# Redesigning a minibinder against FtsE

The target is the cell division ATP-binding protein FtsE from Zymomonas.

Target sequence: MSAIVQFDHVHFAYNAGADILSDLNLTFEPGQFYFVTGASGAGKTSLLKMIYMALRPYRGSVRIFGEDVMTLPERYIPSLRQRIGIVFQDFRLVPELNVFDNIALPLRLDRRKENFIHSTVGRILVQIDLPDKAFHFPETLSGGEQQRIAIARALIRRPEILVADEPTGNIDDGLAASILHLLSALSKRGMTVIMATHDLHLLDRVPHAKHIRLGTKGNLESVALLDQWSPLK

Starting binder: MEKREIKKNFALIQYMLFEYYGLDPKEFKKLSEEEKKEILERFAERYGDNDPDYDEEYRELFEEFIEYLKKR

Structure prediction before any mutation:
Amino acid sequence: MSAIVQFDHVHFAYNAGADILSDLNLTFEPGQFYFVTGASGAGKTSLLKMIYMALRPYRGSVRIFGEDVMTLPERYIPSLRQRIGIVFQDFRLVPELNVFDNIALPLRLDRRKENFIHSTVGRILVQIDLPDKAFHFPETLSGGEQQRIAIARALIRRPEILVADEPTGNIDDGLAASILHLLSALSKRGMTVIMATHDLHLLDRVPHAKHIRLGTKGNLESVALLDQWSPLK
Amino acid sequence: MEKREIKKNFALIQYMLFEYYGLDPKEFKKLSEEEKKEILERFAERYGDNDPDYDEEYRELFEEFIEYLKKR
Repeated sequence: MSAIVQFDHVHFAYNAGADILSDLNLTFEPGQFYFVTGASGAGKTSLLKMIYMALRPYRGSVRIFGEDVMTLPERYIPSLRQRIGIVFQDFRLVPELNVFDNIALPLRLDRRKENFIHSTVGRILVQIDLPDKAFHFPETLSGGEQQRIAIARALIRRPEILVADEPTGNIDDGLAASILHLLSALSKRGMTVIMATHDLHLLDRVPHAKHIRLGTKGNLESVALLDQWSPLK
Repeated sequence: MEKREIKKNFALIQYMLFEYYGLDPKEFKKLSEEEKKEILERFAERYGDNDPDYDEEYRELFEEFIEYLKKR
């Protein structure tokens, strides 16, 4: 099987001489669930941003869907990004838009016809168990509801990869389990899910997931891309 | 363009910045004028589909978006 995302000797820093990632070599296989862990500042967010092509390393290469993004002309980048859904810790819903219009944003960016948008958003609202919330605004919703909506927005284009940066960080523990269940179900249906978290207790909730641990010096400390990971042994 | 439609287009631009560049409005405001222009040009090229009327409409919308952000 070919990797869906591949890092080859990747180095990254925001400031010269202060590498956040050093000589990172890493592959992601299609259809798997990955936890990316590490201390605050270990480079989890930077790694995810390279996956959705918001950052570039200063050395090494990143391949996404088989394409080397270091040499790919910029005009091709948007078409690759459309195949990646992104979920953020702070939901990043647009507060001036209701639920329907928040979820519709990617299809409106693609200039899809309104009748297609209406039917598609209607279906995904049912799938996330929020069919009656279409005309509500984000401020009236719980954190768990807001994150389900952000996930729906990320999924509306039917991406091949879902990237989630601390998706349960602003959600109480009871609702966090339902978000993890949703993400786990997506991976079991063939989506590649890559989730960054600093909360190691979440790993127990997705036992089939692979685990990537980033070190404090920006190197890979992954000891368990393997299913036999055991945090208490 | 109606004020309601303008607000929806501003939401669309904010989402595009978020999705394609990882930028919230505050981070975008901190960019140099040259960097902002590059993003606008790529946005217009991406969504103008090489149609001159479409490109010009998006350029005007993006300039209005920048003015809108200055008031926030």

All structures and outcomes here were computed, with each verdict coming from a predicted interface and none from an experiment.

1. The first variant changed the binder's leucine 12 to alanine and tyrosine 20 to phenylalanine. The predicted effect was negative. Neither it nor the starting design could be placed reliably on the target, so no contacts explain the difference. The start remained the incumbent, the best design so far.

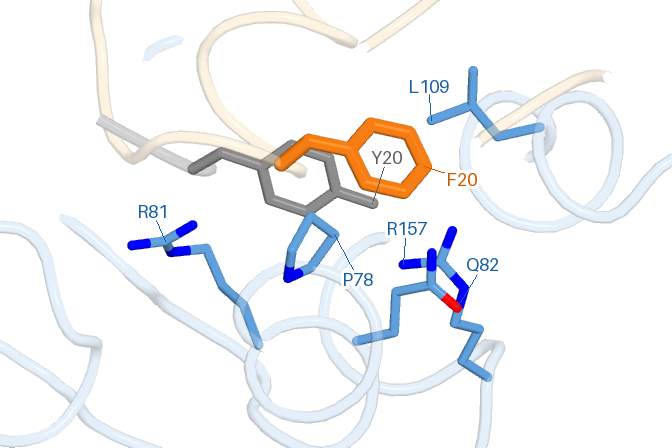
Tyrosine 20 to phenylalanine near the target's Pro78, Arg81 and Leu109, with the old side chain gray, the new one orange and target residues blue. Only one of the repeated predictions is pictured each time, with dashes for its possible hydrogen bonds; some don't hold up in repeat predictions, and the text doesn't count them.

2. Alanine 11 went to glycine and glycine 48 to tyrosine. Predicted affinity rose sharply, and a well-defined pose appeared. Gly11, in the binder's first helix, lay lightly against the target's Val94, Leu97 and Leu105, while Tyr48, in a loop, made no lasting contact. Removing a methyl group may have let the helix settle onto this hydrophobic patch, although an indirect contribution from Tyr48 was also possible. Both replacements entered the new incumbent.

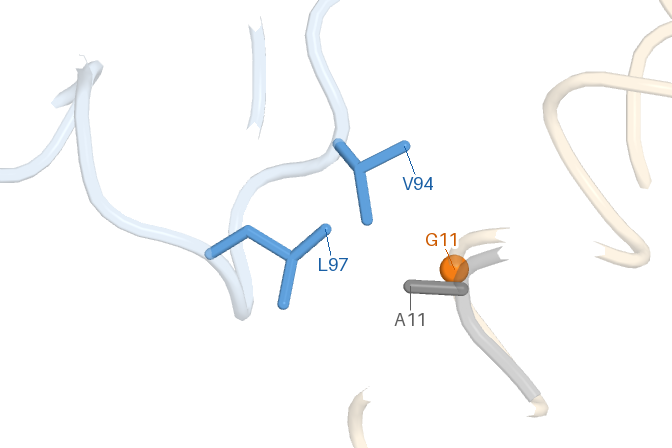
Alanine 11 to glycine beside the target's Val94 and Leu97.

3. Next came tyrosine 20 to arginine, leucine 23 to isoleucine and tyrosine 47 to arginine. Predicted affinity was lower. Tyr20 had rested on the target's Arg81 and hydrogen-bonded to it through the backbone, whereas Arg20 only grazed Arg81 and Pro78. Position 47, in the third helix, lost its packing on the target's Arg111, and position 23 its faint contact with Arg92. The pose shifted: the binder's Lys8 gained a salt bridge to the target's Asp101, but Leu12 left the target's Leu105 and Arg108.

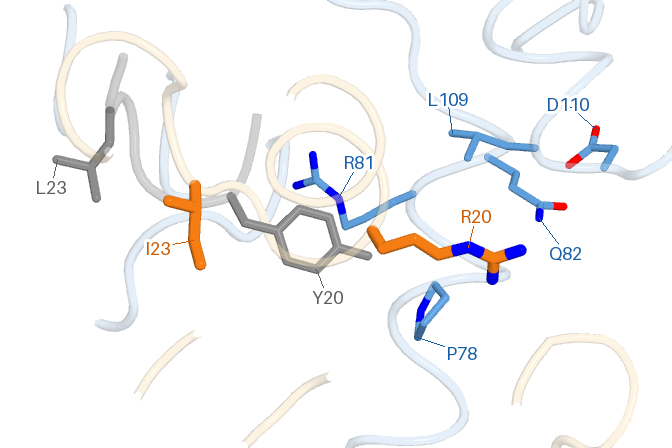
Tyrosine 20 to arginine and leucine 23 to isoleucine near the target's Pro78, Arg81 and Leu109, with the old binder laid onto the new pose.

4. Changing phenylalanine 18 to asparagine, tyrosine 47 to phenylalanine and asparagine 50 to proline had a strongly negative predicted effect. No reliable pose remained. Phe18 had packed against the target's Phe88 and Arg92, and the other two positions had touched its Arg111. Lost packing, a missing hydroxyl or a loop stiffened by proline could each have contributed.

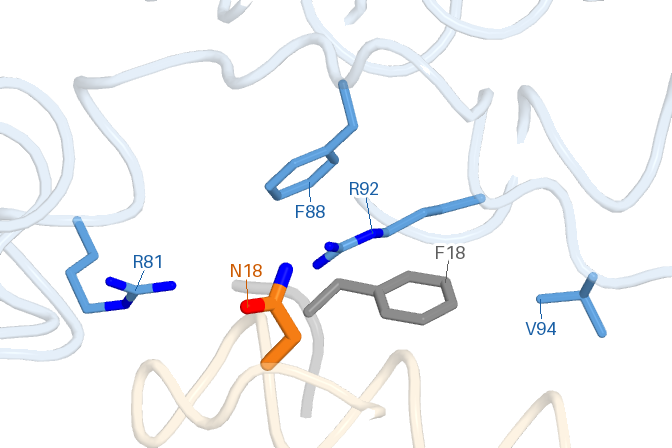
Phenylalanine 18 to asparagine near the target's Phe88, Arg92 and Val94.

5. This variant took leucine 12 to phenylalanine, glutamate 19 to tyrosine, tyrosine 20 to glutamine and aspartate 24 to tyrosine. Predicted affinity fell steeply, and the placement became uncertain. Leu12 had sat against the target's Leu105, Arg108 and Leu109, where a ring might not fit. Glu19 had formed a salt bridge with the target's Arg157, which neutral tyrosine cannot reproduce. Any benefit from removing Asp24's charge near the target's Asp90 was hidden.

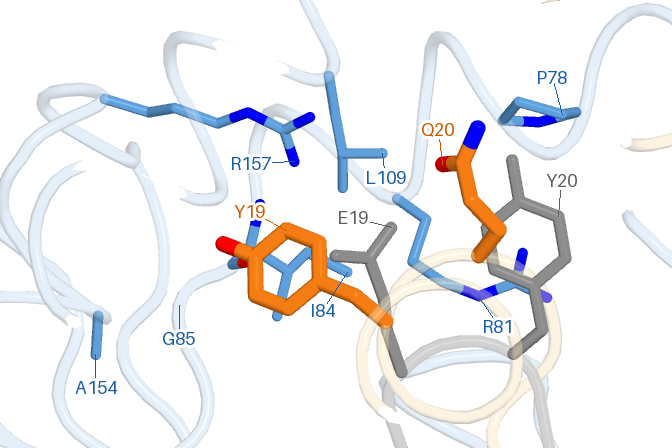
Glutamate 19 to tyrosine and tyrosine 20 to glutamine near the target's Arg81, Leu109 and Arg157.

6. With lysine 8 changed to arginine and glutamine 14 to serine, predicted affinity was much lower. Again there was no dependable pose. Lys8 had been close to the target's Arg108, and arginine kept that like charge on a bulkier group. Serine was probably too short to reach the target's Val94 as Gln14 had, but the two effects could not be separated.

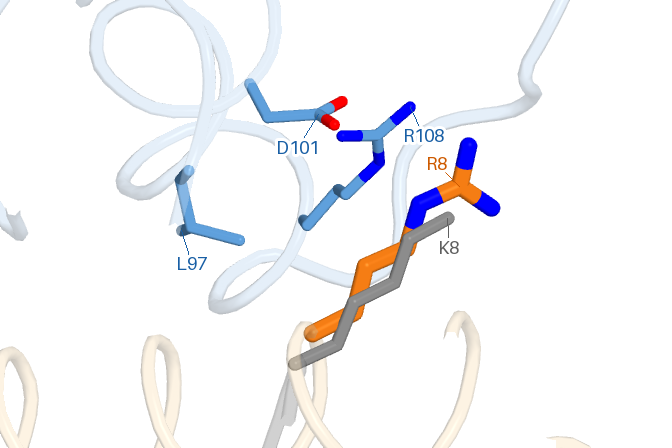
Lysine 8 to arginine near the target's Leu97, Asp101 and Arg108.

7. Tyrosine 20 became arginine, tyrosine 21 glutamate and aspartate 24 threonine. The predicted effect was positive, and this variant took over as incumbent. Arg20 packed against the target's Arg81 despite their shared charge, and Glu21 brushed its Ala54 as tyrosine had. Thr24 removed a negative charge from beside the target's Asp90, a plausible source of the gain, especially as Arg20 had also appeared in the weaker variant 3. Elsewhere, the binder's Gln14 and Gly22 gained hydrogen bonds to the target's Glu96 and Lys49 respectively, and Tyr15 reached its Phe88. The binder's Arg42 lost a salt bridge and Tyr47 loosened.

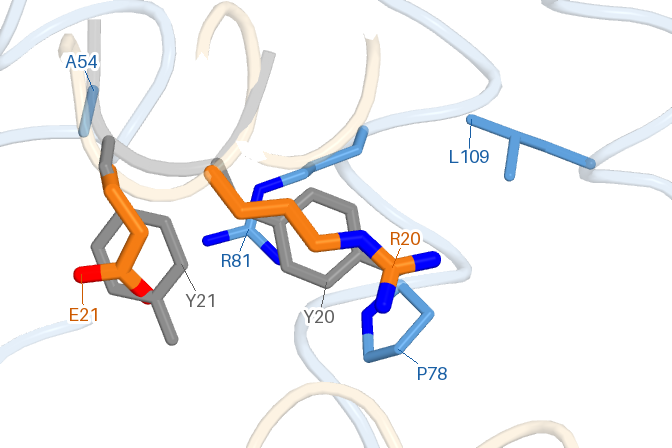
Tyrosine 20 to arginine and tyrosine 21 to glutamate near the target's Ala54, Pro78 and Arg81.

8. Lysine 7 to histidine, phenylalanine 18 to leucine and glutamate 45 to tyrosine left predicted affinity essentially unchanged. Leu18 covered the target's Phe88 and Arg92 as phenylalanine had, suggesting that a ring was unnecessary there. His7 leaned on the target's Glu96, but the binder's Gln14 and Tyr68 lost their contacts with it. Position 45 stayed off the interface, and the incumbent was kept.

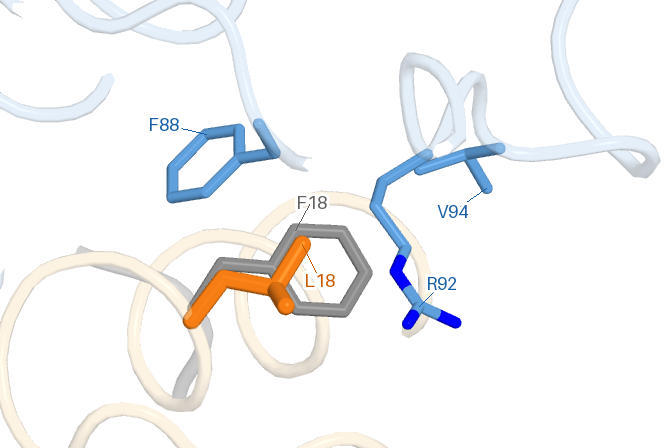
Phenylalanine 18 to leucine beside the target's Phe88, Arg92 and Val94.

9. The replacements here were tyrosine 15 to histidine, glutamate 19 to phenylalanine, glutamate 21 to glycine and glutamate 45 to proline. Predicted affinity dropped heavily, with no clear pose left. Tyr15 had nestled among the target's Phe88, Leu105, Pro106, Leu109 and Arg153, a largely hydrophobic site that the smaller, more polar histidine would probably fill poorly. Glu19's salt bridge was also removed, and glycine and proline both tend to destabilize helices.

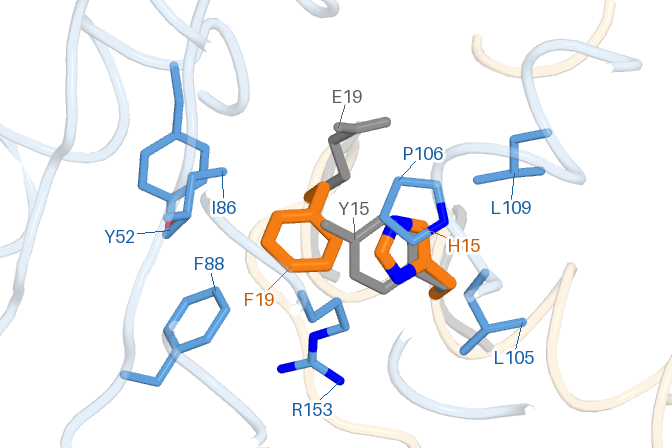
Glutamate 19 to phenylalanine and tyrosine 15 to histidine near the target's Ile86, Phe88, Leu105 and Arg153.

10. Leucine 12 was changed to asparagine, arginine 20 to glutamine and arginine 72 to methionine. The predicted effect was severely negative, and the binder no longer docked convincingly. Asparagine put a short polar group where leucine had met the target's Leu105 and Leu109. Methionine could not keep Arg72's salt bridge to the target's Glu96. Relieving the like-charge pairing with the target's Arg81 at position 20 did not compensate.

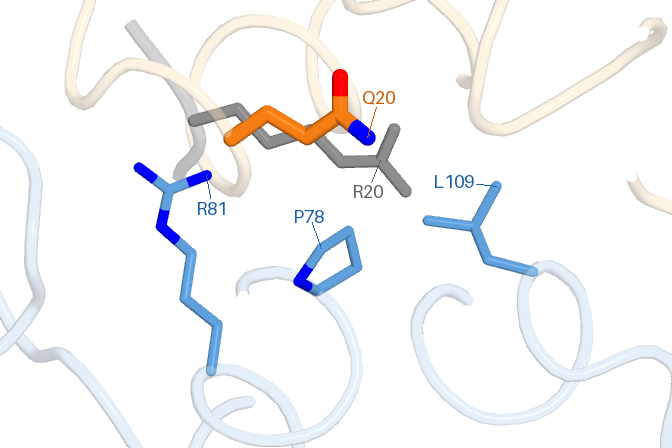
Arginine 20 to glutamine near the target's Pro78, Arg81 and Leu109.

11. For phenylalanine 18 to alanine, glutamate 19 to glutamine and tyrosine 47 to arginine, predicted affinity was far lower. The pose was lost too. Glutamine has nearly glutamate's shape but no charge to pair with the target's Arg157, making it a reasonable suspect. However, Arg47 also introduced a positive charge near the target's Arg111, and Ala18 removed the ring that had lain on its Phe88.

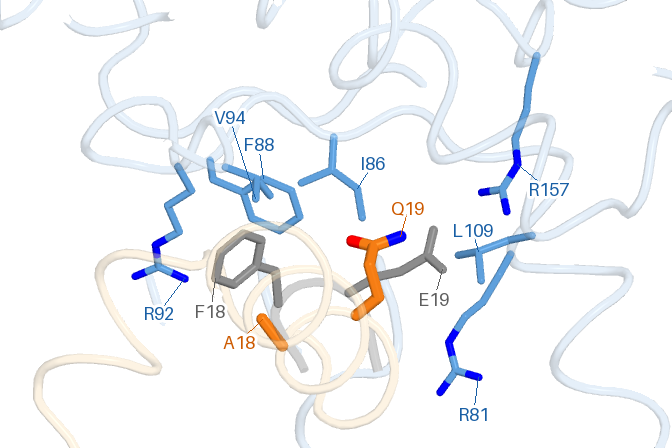
Glutamate 19 to glutamine and phenylalanine 18 to alanine near the target's Arg81, Phe88 and Arg157, with the variant laid onto the earlier pose.

12. Glutamine 14 went to lysine, glutamate 19 to aspartate and arginine 20 to leucine. Predicted affinity fell a long way. Asp19 kept the salt bridge to the target's Arg157 but traded packing on Arg81 and Ile86 for Leu109, and Leu20 also moved onto Leu109. Lys14 held neither of glutamine's partners, the target's Val94 and Glu96. In the shifted pose, the binder's Tyr15 came away from the target's Phe88.

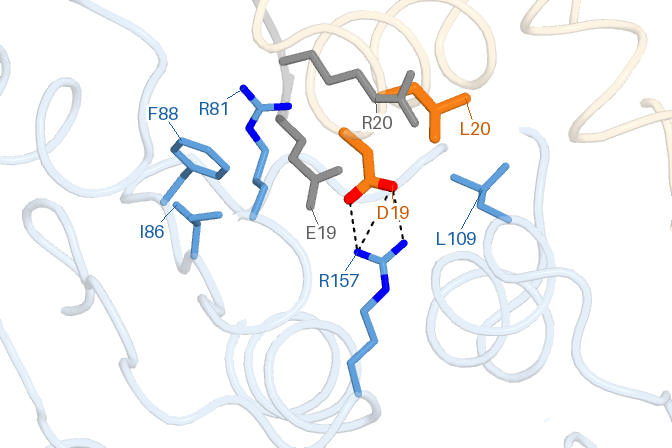
Glutamate 19 to aspartate and arginine 20 to leucine near the target's Arg81, Ile86, Leu109 and Arg157.

13. Glutamate 19 to aspartate was then paired with arginine 46 to alanine. Once more, the predicted effect was strongly negative. Arg46 had had no stable partner, and Ala46 only skimmed the target's Leu109 and Arg111. Asp19 behaved as before, keeping the target's Arg157 while leaving Arg81 and Ile86, and the pose shifted again. The repeat suggested that length mattered alongside charge: a shorter acid may pull the helix out of position to reach its partner.

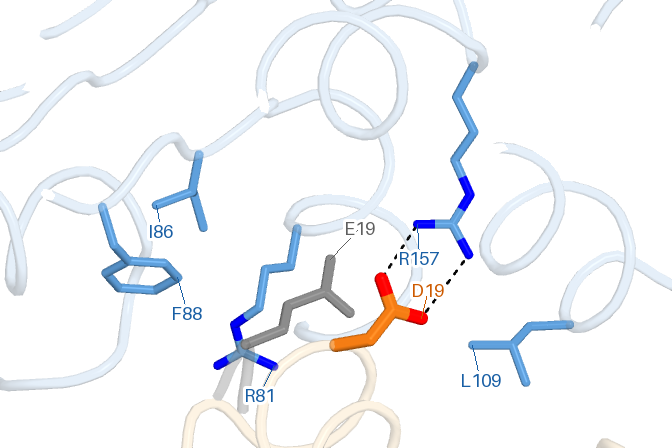
Glutamate 19 to aspartate near the target's Arg81, Ile86 and Arg157.

14. Replacing phenylalanine 18 with glutamine, glutamate 19 with lysine and tyrosine 47 with lysine lowered predicted affinity greatly. Gln18 still packed on the target's Phe88 and Arg92. Lys19 retained Arg81 and Ile86 and hydrogen-bonded to the target's backbone at Arg81 and Ile84, but the Arg157 salt bridge was gone. Lys47 lost its light contact with the target, and the binder's Tyr68 and Arg72 let go of the target's Glu96. Together with the aspartate variants, this suggested that position 19 needed both reach and negative charge.

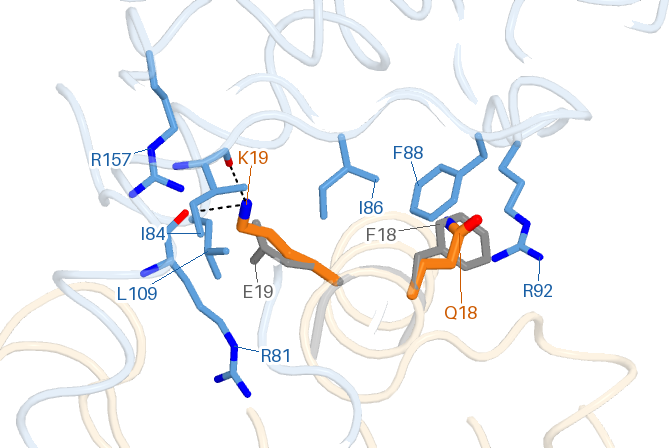
Glutamate 19 to lysine and phenylalanine 18 to glutamine near the target's Arg81, Ile84, Phe88 and Arg157.

15. This variant combined lysine 7 to isoleucine, phenylalanine 18 to alanine, leucine 23 to isoleucine and tyrosine 54 to glutamate. Predicted affinity rose, making it the incumbent. Ala18 kept the target's Phe88 and exchanged Arg92 for Phe91, which the binder's Gln14 and Tyr15 now reached too. The smaller side chain may have made room for that ring, and it now seemed an unlikely sole cause of the loss in variant 11. Ile7 packed on the target's Glu96, although Gln14 and Arg72 lost their polar bonds to it. Positions 23 and 54 made no persistent contact, and no single replacement could be credited.

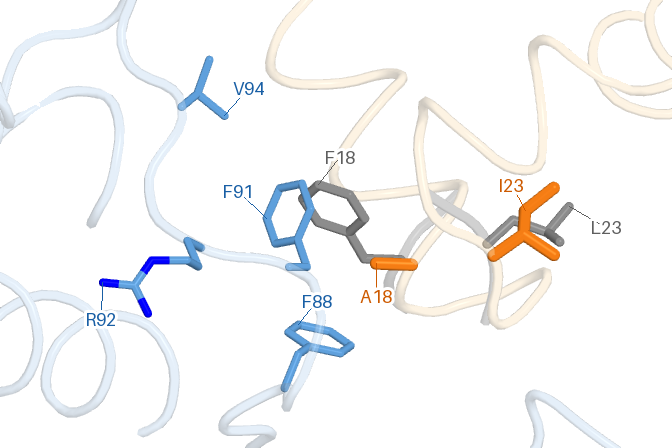
Phenylalanine 18 to alanine and leucine 23 to isoleucine near the target's Phe88, Phe91 and Arg92.

16. Glycine 11 to valine with alanine 18 to lysine gave a much lower predicted affinity. No trustworthy pose was found. Branched valine may have crowded the target's Val94, Leu97 and Leu105, consistent with the earlier gain when alanine was removed. Lysine, meanwhile, put a long, charged side chain where alanine had fitted against the target's Phe88 and Phe91.

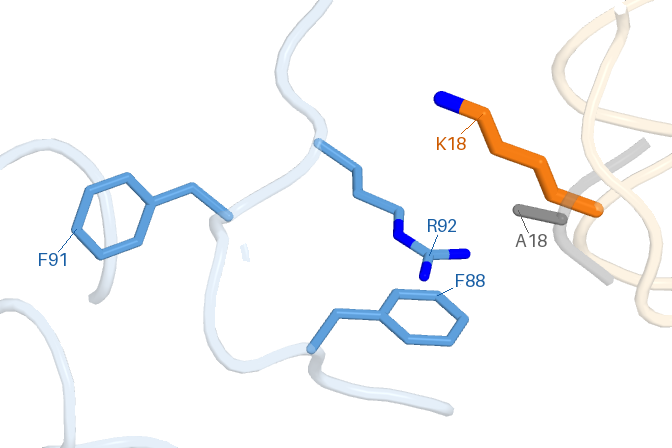
Alanine 18 to lysine near the target's Phe88, Phe91 and Arg92.

17. Glycine 11 became serine, leucine 12 asparagine, tyrosine 15 phenylalanine and alanine 18 lysine. The predicted effect was heavily negative, and the placement was again unreliable. Ser11 added bulk at a close approach, Asn12 replaced the leucine resting on the target's Arg108 and Leu109, and Lys18 brought back the charge beside its phenylalanines. With so much changed, the value of Tyr15's hydroxyl remained unknown.

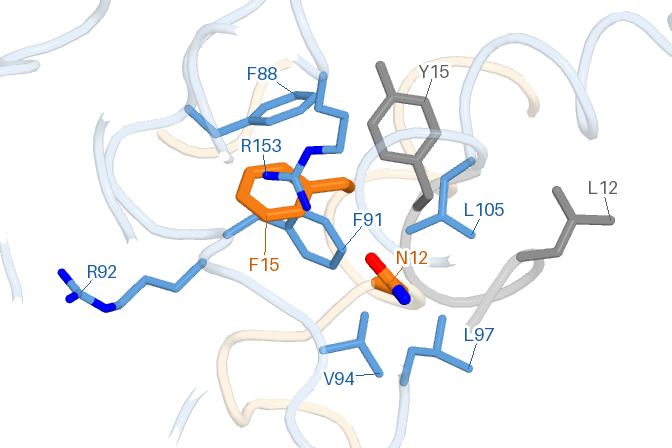
Tyrosine 15 to phenylalanine and leucine 12 to asparagine near the target's Phe88, Phe91, Leu105 and Arg153, with the variant laid onto the earlier pose.

18. With glycine 11 changed to valine, glutamine 14 to isoleucine and tyrosine 15 to methionine, predicted affinity plunged. As in the other variants with a side chain at position 11, there was no well-defined pose. Crowding was again plausible, but Gln14 had also touched the target's Phe91, and flexible methionine might have been a poor substitute for the broad ring of Tyr15.

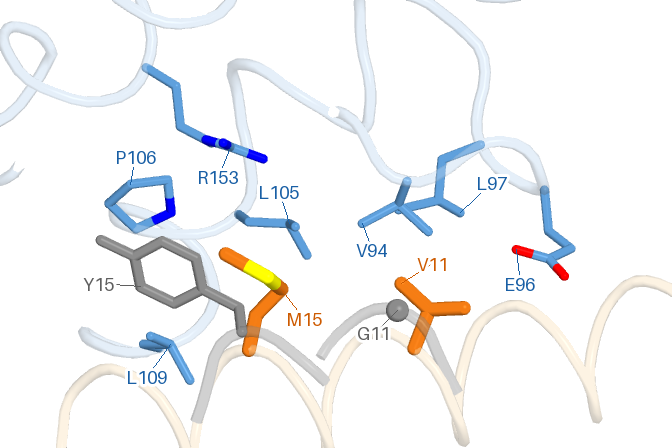
Tyrosine 15 to methionine and glycine 11 to valine near the target's Val94, Leu97, Leu105 and Pro106.

The best design overall was variant 15, which also carried the replacements from variants 2 and 7. It had a confidently modelled interface and a far higher predicted affinity than the start.

Final binder: MEKREIIKNFGLIQYMLAEREGITPKEFKKLSEEEKKEILERFAERYYDNDPDEDEEYRELFEEFIEYLKKR

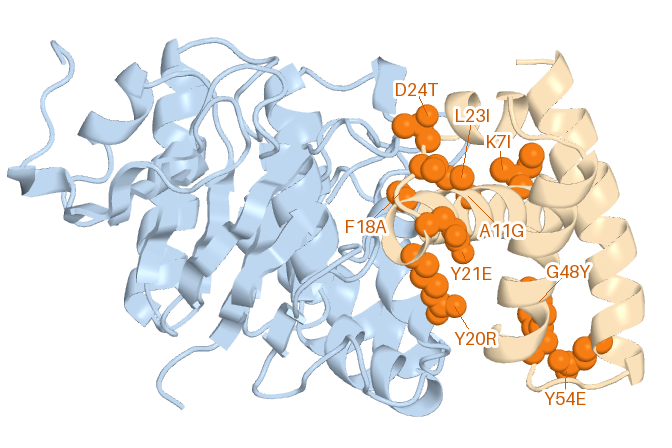
The whole final complex, with the target pale blue, the binder pale orange and the side chains that differ from the start as orange spheres.

The predictions favored a binder whose first helix lay close against the target's hydrophobic surface, though every preference was inferred from combined replacements. On that helix they favored glycine at 11, leucine at 12 against the target's Arg108 and Leu109, and tyrosine at 15 among its Phe88, Phe91, Leu105, Pro106, Leu109 and Arg153. At 19 they favored glutamate, long enough to pack on the target's Arg81 and Ile86 while pairing with Arg157. Position 18 accepted several nonpolar side chains, with alanine in the best design.

Around this core, the favored design had neutral threonine at 24 by the target's Asp90, Arg46 paired with its Glu74, Tyr47 against its Leu109 and Arg111, and Tyr68 hydrogen-bonded to its Glu96. The predictions argued against added bulk at 11, a polar residue at 12, replacing the tyrosine at 15, lysine at 18, a positive charge at 47, and shortening, neutralizing or reversing the acid at 19.